# Reshaping a Two-Helix Binder, One Round at a Time

The target is the anaerobic ribonucleoside-triphosphate reductase-activating protein from Clostridia, possibly one domain of it. It installs the glycyl radical that its partner reductase needs.

Target sequence: MKYSKIRKLDVTNGPGIRVSLFVSGCSHNCEGCFNKDQQDFNYGDDWTEETEKYFLDLVSNPVVVGLNILGGEPLQQTMDSSLLDLLTKVNEIYPDKDIWLWTGDLFEDAIKNPKKLALIKEVDVLIDGRFEIDKRNIKLKYRGSENQRVIDVKASLASCEPVEYPI

The starting design is a 69-residue minibinder.

Starting binder sequence: SEARRELERFQARILEEVVRELAEEGRAYAAALPEEGDAAERERFARLSEEALEELLAEFRRQLEAVDQ

Predicted complex (target, then binder):
């Protein structure tokens, strides 16, 4: 897995102070995408055991309420277990801190893929849907276009339909 | 009190780091924007940054008030 950056104290993505991981690689090719460098699967640095330890240490900070997985396309990070291992460890070590994930996939489609579902099961809040420039609304919280949803993952898996996370 | 002063020093370090990260992200964001539409996206980032800092300062104030009791 490659990543483009880690933000230690992110206050602009998700609620409170969060640690943000921006993964590299996306095949969605959205018009007007703000993360163009992050579309290249070879862009950035290698995710290693040392990177994982560093990231988990950042999450340990008492001011940090959770973490974000963003960047290119997090649900396409299934070539190895790097992302799944990270999310699993966060839920084991920091059960009181939540995980937010941004995807260009739709929830309904992603849960049909076993590897994507494994990632989704570890996440508390899913921001789903592709950025659509014709639906851009700069006043939206946590997302760029009106078609994108803020999904409560546990409630949605339990009900077998997307359930909105209140913001 | 000693506990209050320790919390204030911790909060000051966190605030300094947050401000530094916001400045870095703001520069990177401005550099990545297409020329047209640039002003609206820059205003969005500035608004989100200001709101986030206000929320952080309010939380820090509540923590200090709790220590004073």
């Amino acid at each position: 897995m490659k990543y483009s950056k880690i933000r230690k104290l992110d206050v602009t993505n998700g609620p409170g102070i969060r640690v943000s991981l921006f993964v590299s690689g996306c095949s969605h090719n959205c018009e007007g995408c703000f993360n163009k460098d992050q579309q290249d699967f070879n862009y950035g640095d290698d995710w290693t055991e040392e990177t994982e330890k560093y990231f988990l240490d950042l999450v340990s900070n008492p001011v940090v309420v959770g973490l974000n997985i963003l960047g290119g396309e997090p649900l396409q990070q299934t070539m190895d277990s790097s992302l799944l291992d990270l999310l699993t460890k966060v839920n084991e070590i920091y059960p009181d801190k939540d995980i937010w994930l941004w995807t260009g996939d739709l929830f309904e489609d992603a849960i049909k893929n076993p590897k994507k579902l494994a990632l989704i099961k570890e996440v508390d809040v899913l921001i789903d849907g592709r950025f659509e420039i014709d639906k851009r609304n700069i006043k939206l919280k946590y997302r760029g276009s009106e078609n994108q949803r803020v999904i409560d993952v546990k409630a949605s898996l339990a009900s077998c339909e997307p359930v909105e996370y209140p913001i | 009190s000693e506990a209050r002063r320790e919390l204030e020093r911790f909060q000051a370090r966190i605030l300094e780091e947050v401000v530094r990260e916001l400045a870095e992200e703001g520069r990177a964001y401005a550099a990545a924007l297409p020329e047209e539409g640039d002003a609206a996206e820059r205003e969005r980032f500035a608004r989100l940054s200001e709101e986030a800092l206000e929320e952080l300062l309010a939380e820090f104030r509540r923590q200090l008030e709790a220590v004073d009791q």

Every structure and every verdict on binding here was computed; nothing was measured.

In the starting model, two binder helices lay across strands and loops of the target. On helix 1, Phe10 and Ile14 covered target Val63, Val18 sat on target Leu9 and Val11, and Leu22 also met Val11. Further along, Glu21 hydrogen-bonded through its side chain to the backbone of target Lys8 and Leu9, and Glu25 formed salt bridges with target Lys5 and Arg7. Leu33, in the connecting loop, rested on target Phe34. On helix 2, Glu41 paired with target Arg136, Arg44 and Arg47 reached the backbone near target Ile138, and Leu56 covered target Ile17. It was a greasy core with charged edges.

In each round, substitutions were made in the best design so far, called the parent. A variant predicted to bind better became the new parent; otherwise the parent stayed.

## Round 1: p.Ala40Glu

Ala40, on helix 2, packed against target Ile138. The substitution put a long, acidic side chain there.

The complex formed by the target and the binder bearing p.Ala40Glu was predicted to be no different in tightness from the parent's, so the parent stayed. Glu40 still packed on Ile138, and that unchanged contact probably explains the tie.

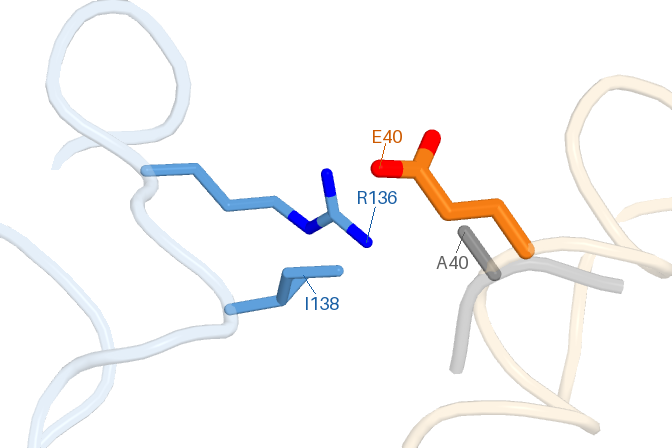
Close-up of p.Ala40Glu near target Arg136 and Ile138, with the old side chain in gray, the new one in orange and the target's residues in blue. In every panel, a dashed line is a polar contact in that particular model; the description keeps to bonds found in a majority of the models.

## Round 2: p.Glu17Leu

Glu17, on helix 1, lay against target Leu9. Leucine swapped its charge for a purely greasy side chain.

As a result of p.Glu17Leu, predicted affinity decreased, and the parent was kept. The model gave no reliable placement for the variant. Leucine beside leucine looks agreeable on paper, so the contacts do not explain this result.

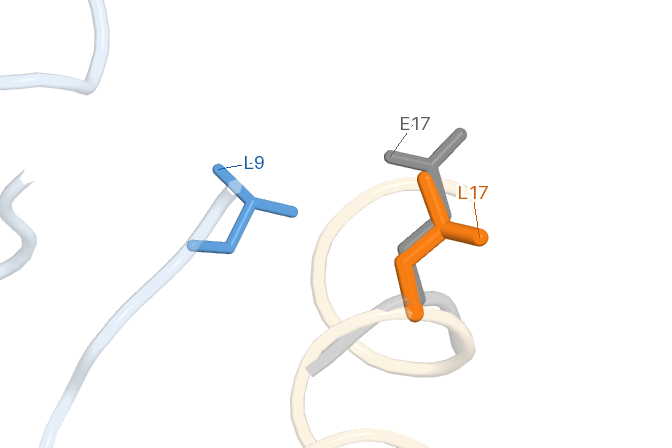
Close-up of p.Glu17Leu beside target Leu9.

## Round 3: p.Leu56Tyr

Leu56, toward the end of helix 2, packed on target Ile17. Tyrosine brought a larger aromatic ring with a polar hydroxyl.

The model said that p.Leu56Tyr weakened the interface with the target, leaving the parent in place. No trustworthy pose emerged. Tyrosine's extra size and polarity may suit this aliphatic contact poorly.

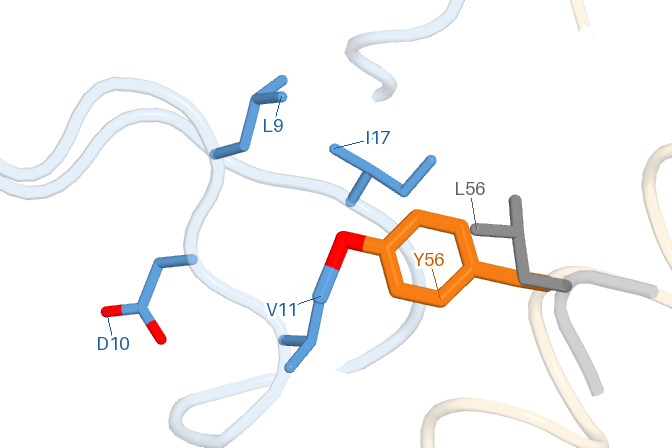
Close-up of p.Leu56Tyr near target Leu9, Asp10, Val11 and Ile17.

## Round 4: p.Val18Leu + p.Glu21Asp + p.Ala40Tyr + p.Glu41Ala

Val18 packed on target Leu9 and Val11; Glu21 held the backbone of target Lys8 and Leu9; Ala40 touched target Ile138; Glu41 packed on target Phe34 and paired with target Arg136.

The complex formed by the target and the binder bearing all four substitutions was predicted to be looser than the parent's, which was retained. The variant's placement was too uncertain to read. Losing the negative charge opposite Arg136 may have contributed, but the four changes cannot be separated.

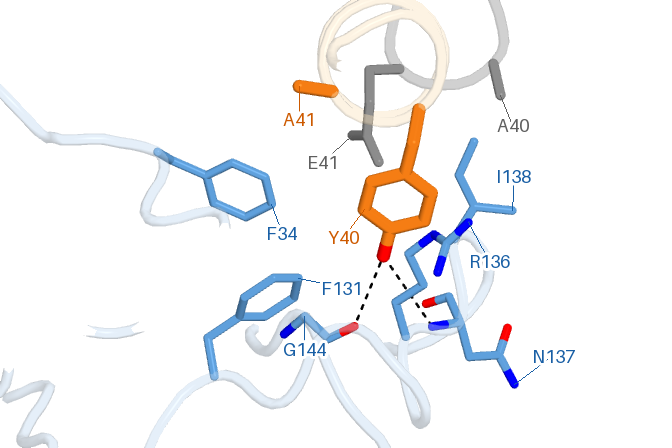
Close-up of p.Ala40Tyr and p.Glu41Ala near target Phe34, Phe131, Arg136, Asn137, Ile138 and Gly144.

## Round 5: p.Phe10Leu + p.Glu21Asp + p.Glu25Asp

All three positions are on helix 1. Phe10 covered target Val63, Glu21 bonded to the backbone of target Lys8 and Leu9, and Glu25 bridged target Lys5 and Arg7.

As a result of the three substitutions together, predicted affinity decreased, and the parent carried on. The model could not settle on a pose. Aspartate keeps the charge of glutamate but is shorter, so Asp25 may have reached its basic partners less well; the blame remains shared.

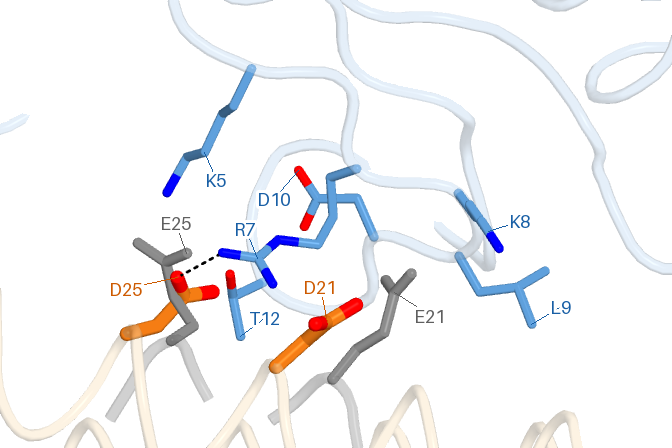
Close-up of p.Glu21Asp and p.Glu25Asp near target Lys5, Arg7, Lys8, Leu9, Asp10 and Thr12.

## Round 6: p.Glu25Gln + p.Leu33Val + p.Glu41Asp

Glu25 bridged target Lys5 and Arg7, Leu33 packed on target Phe34, and Glu41 met both Phe34 and target Arg136.

The model said that this trio weakened the interface with the target, so the parent was unchanged. Again the predicted complex was too unsure to interpret. Glutamine is neutral and cannot form a salt bridge, a plausible but unisolated cause.

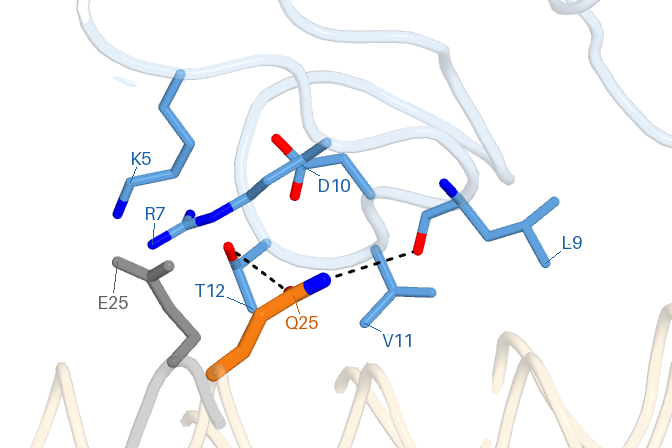
Close-up of p.Glu25Gln near target Lys5, Arg7, Leu9, Asp10, Val11 and Thr12.

## Round 7: p.Ala52Gly

Ala52, on helix 2, packed on target Val11. Glycine removed its only side-chain carbon, a change that usually makes a helix more flexible.

The complex formed by the target and the binder bearing p.Ala52Gly was predicted to be tighter than the parent's, and this variant became the new parent. Gly52 only grazed Val11, and Arg44 lost its bond to the backbone of target Ile138. In exchange, Glu21 packed on target Arg7, Glu43 on Ile138 and Leu48 on target Thr12. Less bulk at position 52 may have let the neighbors settle better.

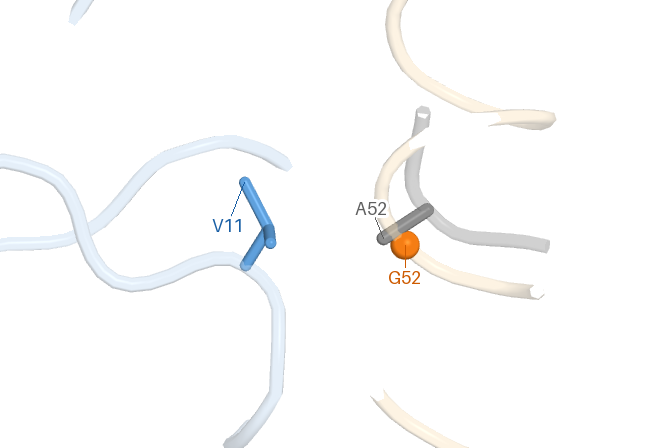
Close-up of p.Ala52Gly beside target Val11.

## Round 8: p.Phe10Trp + p.Asp38Glu + p.Ala40Ile + p.Ser49Asp

Phe10 covered target Val63. On helix 2, Asp38 paired with target Arg136, Ala40 brushed Arg136 and target Ile138, and Ser49 brushed target Thr12.

As a result of these four substitutions, predicted affinity decreased, and the glycine-bearing parent stayed. Trp10 still packed on Val63, Ile40 packed on Arg136, Asp49 hydrogen-bonded to Thr12, and Glu21 gained a salt bridge with target Arg7. Against that, Glu38 had no lasting contact and Glu43 left Ile138. The lost charge pair at position 38 may have mattered, though the mixed contacts do not settle it.

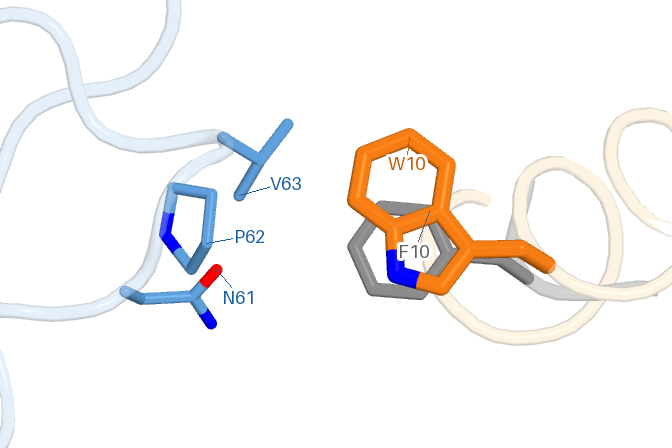
Close-up of p.Phe10Trp near target Asn61, Pro62 and Val63.

## Round 9: p.Leu48Ala

Leu48, on helix 2, packed on target Thr12. Alanine kept a small nonpolar surface there.

The model said that p.Leu48Ala strengthened the interface with the target, and the variant became the parent. Ala48 still met Thr12, while Glu25's packing on target Arg7, Asp38's salt bridge with target Arg136 and Arg47's bond to the backbone of target Ile138 all disappeared. The contact changes alone would not predict a gain; perhaps leucine was bulkier than this spot beside a small, polar threonine needed.

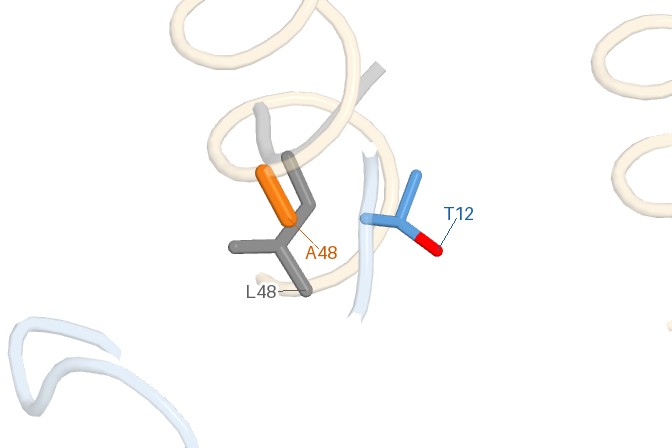
Close-up of p.Leu48Ala beside target Thr12.

## Round 10: p.Val18Thr + p.Arg27Pro + p.Ala48Leu + p.Gly52Ala

Val18 packed on target Leu9 and Val11, Arg27 had no steady target contact, Ala48 met target Thr12, and Gly52 grazed Val11. The last two substitutions restored the starting residues.

The complex formed by the target and the binder bearing this set was predicted to be far looser than the parent's, which remained. No dependable pose was found. Proline commonly disrupts helices, so Pro27 is a reasonable suspect within helix 1, but not a proven one.

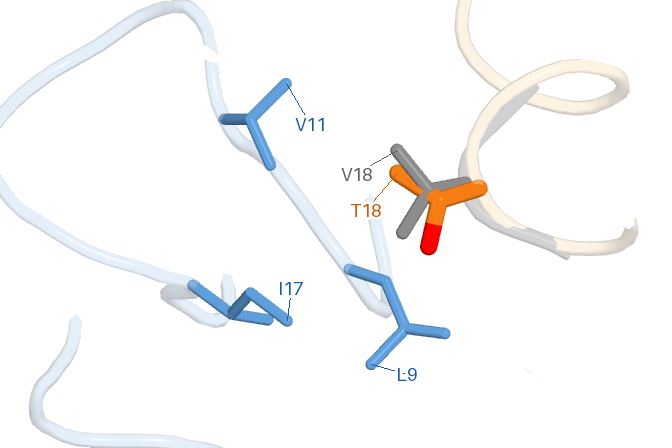
Close-up of p.Val18Thr, laid onto the earlier design's pose, near target Leu9, Val11 and Ile17.

## Round 11: p.Phe10Leu + p.Gly37Ser + p.Glu41Asp + p.Arg44Ala

Phe10 covered target Val63, Gly37 grazed target Arg136, Glu41 packed on target Phe34, and Arg44 packed on target Ile138.

As a result of the combined substitutions, predicted affinity decreased greatly, and the parent held its place. The variant's pose was not credible enough to analyze. Three of the four changes shortened a side chain that touched the target, so lost coverage is a likely theme, with no single culprit.

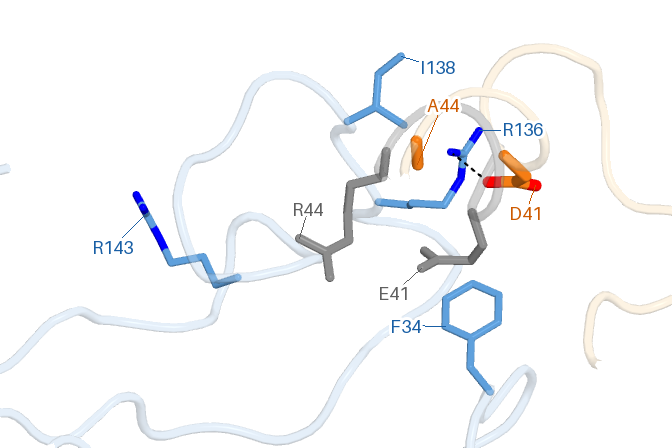
Close-up of p.Arg44Ala and p.Glu41Asp near target Phe34, Arg136, Ile138 and Arg143.

## Round 12: p.Glu25Met + p.Glu43Asp + p.Ala48Leu

Glu25 bridged target Lys5 and Arg7, Glu43 packed on target Ile138, and Ala48 sat on target Thr12.

The model said that these substitutions weakened the interface with the target, and the parent was kept. Met25 packed on Arg7 and target Asp10, and Leu48 on Thr12, but Asp43 touched nothing steadily. Glu24 gained a salt bridge with Arg7, while Glu21 lost its packing there and its bonds to the backbone of target Lys8 and Leu9. Methionine cannot replace glutamate's charge, which may be part of the cost.

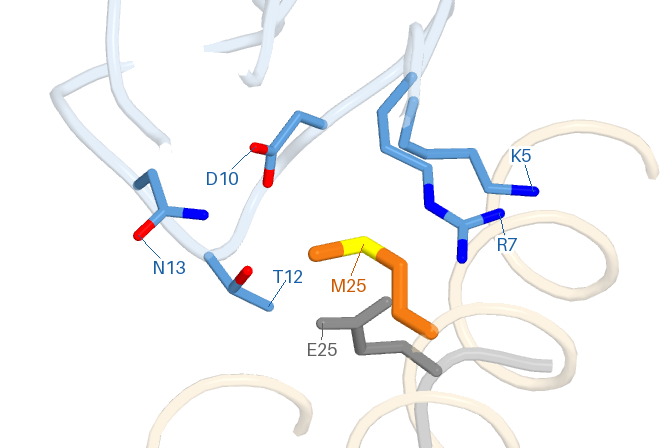
Close-up of p.Glu25Met near target Lys5, Arg7, Asp10, Thr12 and Asn13.

## Round 13: p.Gly52Leu

Gly52, on helix 2, only grazed target Val11. Leucine filled that space with a large aliphatic side chain.

The complex formed by the target and the binder bearing p.Gly52Leu was predicted to be far looser than the parent's, so the parent stood. The model offered no firm pose. Leucine is probably too bulky here, even though it would face a greasy valine.

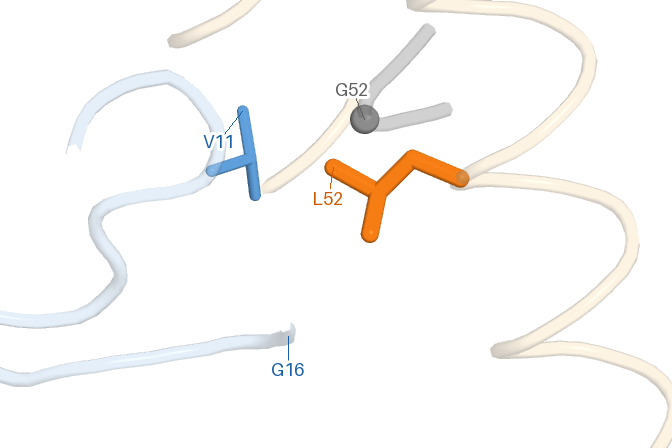
Close-up of p.Gly52Leu near target Val11 and Gly16.

## Round 14: p.Ala40Glu + p.Arg47Asp + p.Ala48Lys

On helix 2, Ala40 packed on target Arg136, Arg47 on target Lys139, and Ala48 on target Thr12.

As a result of the three substitutions, predicted affinity decreased greatly, and the parent was retained. Glu40 formed a salt bridge with Arg136 and Lys48 still packed on Thr12, but Asp47 lost steady contact and Glu43 left target Ile138. One new charge pair evidently did not offset the rest; the larger side chain at position 48 may have hurt.

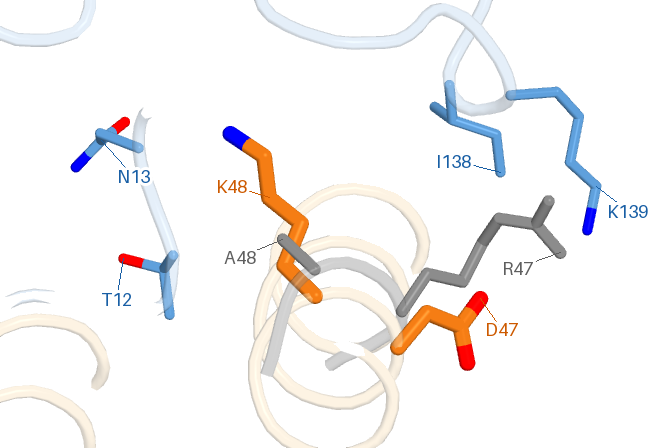
Close-up of p.Ala48Lys and p.Arg47Asp near target Thr12, Asn13, Ile138 and Lys139.

## Round 15: p.Leu22Phe

Leu22, on helix 1, packed on target Val11. Phenylalanine kept the greasy character but added a bulky ring.

The model said that p.Leu22Phe greatly weakened the interface with the target, leaving the parent as it was. The variant's placement was unclear. Since both residues are nonpolar, size or shape is the likelier problem.

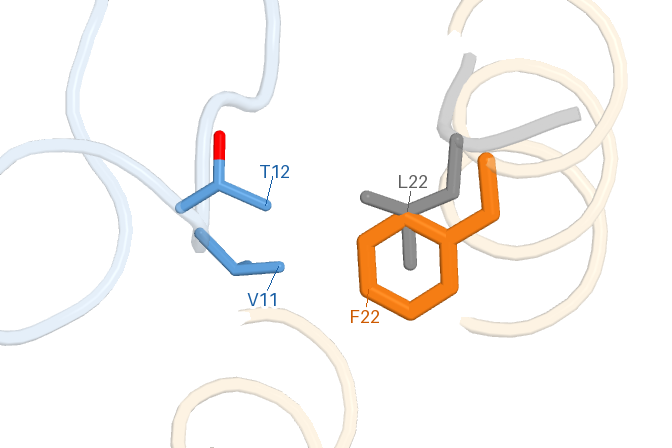
Close-up of p.Leu22Phe near target Val11 and Thr12.

## Round 16: p.Glu6Arg + p.Tyr29Leu + p.Glu36Pro + p.Asp38Gln

None of these four residues had a steady target contact in the parent. Glu6 and Tyr29 are on helix 1, Glu36 is in the loop, and Asp38 is on helix 2.

The complex formed by the target and the binder bearing all four was predicted to be tighter than the parent's, and it became the new parent. Pro36 packed on target Ile133, and Gln38 packed on target Phe34 while bonding to its backbone. Glu25 packed on target Arg7 again, and Arg44 traded target Ile138 for the backbone of target Thr12; Ala40 left target Arg136. Arg6 and Leu29 stayed clear of the target. The new contacts at 36 and 38 plausibly helped, but no substitution was tested alone.

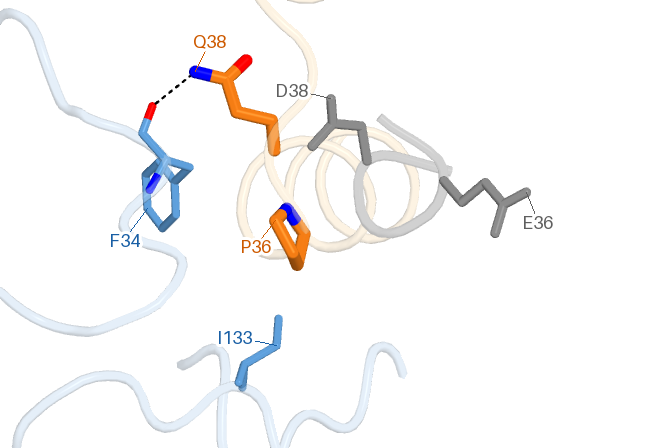
Close-up of p.Asp38Gln and p.Glu36Pro near target Phe34 and Ile133.

## Round 17: p.Arg20Ile + p.Glu21Asp + p.Ala23Arg

On helix 1, Glu21 packed on target Arg7 and Lys8 and bonded to the backbone of Lys8 and target Leu9. Arg20 and Ala23 had no steady target contact.

As a result of the three substitutions, predicted affinity increased, and the variant became the parent. Asp21 formed a salt bridge with Arg7, although it sat near the like charge of target Asp10. Ala40 packed on target Arg136 again, while Glu25 gave up its salt bridge with Arg7. The direct pairing of Asp21 may have helped; Ile20 and Arg23 made no steady contact, so their share is unknown.

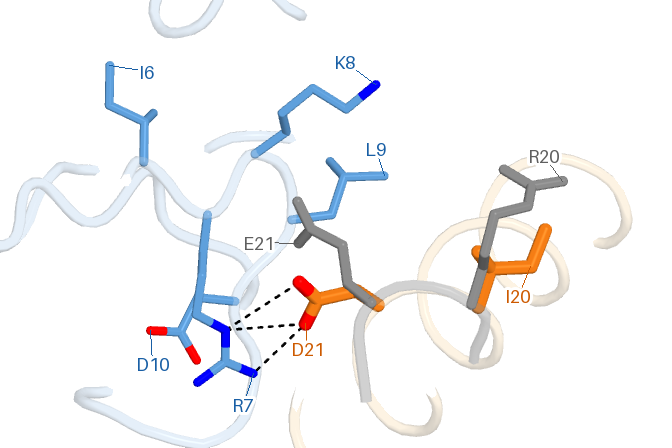
Close-up of p.Glu21Asp and p.Arg20Ile near target Ile6, Arg7, Lys8, Leu9 and Asp10.

## The best design

The last variant is the best overall, predicted to bind far better than the starting design.

Best binder sequence: SEARRRLERFQARILEEVVIDLREEGRALAAALPEPGQAAERERFARASEEGLEELLAEFRRQLEAVDQ

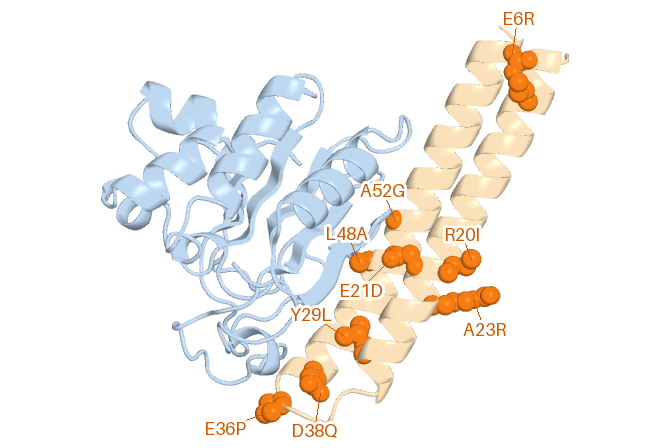
The whole final complex, with the target in pale blue, the binder in pale orange and the side chains that differ from the start as orange spheres.

## What this target wants from a binder

The predictions favor a nonpolar stripe along helix 1: Phe10 and Ile14 over target Val63, and Val18 and Leu22 over target Leu9 and Val11. Leu22 should not become phenylalanine. Replacements at 10 and 18 fared poorly too, but always in company. Leu56, over target Ile17, is favored over tyrosine.

Around this stripe, the target's basic residues call for acids. Glu25, facing target Lys5 and Arg7, is best left alone: shorter, neutral and greasy replacements all came in losing sets. Glu17 is favored over leucine, for reasons the contacts do not show. Position 21 is less settled, since aspartate appeared in two losing sets and one winning one.

Helix 2 needs slim residues where it crosses target Val11 and Thr12. Glycine at 52 and alanine at 48 each helped alone; leucine at 52 was heavily penalized, and larger residues at 48 appeared only in losing sets. Position 40 tolerated glutamate once, but gained nothing from it. Glu41, Arg44 and Arg47 are safest kept, though their replacements were never tested alone. Proline at 36 and glutamine at 38 look promising near target Ile133 and Phe34, with the same caution.

The broad lesson is to match charge at the basic edge, keep the greasy stripe, and avoid bulk where the helices run close to the target.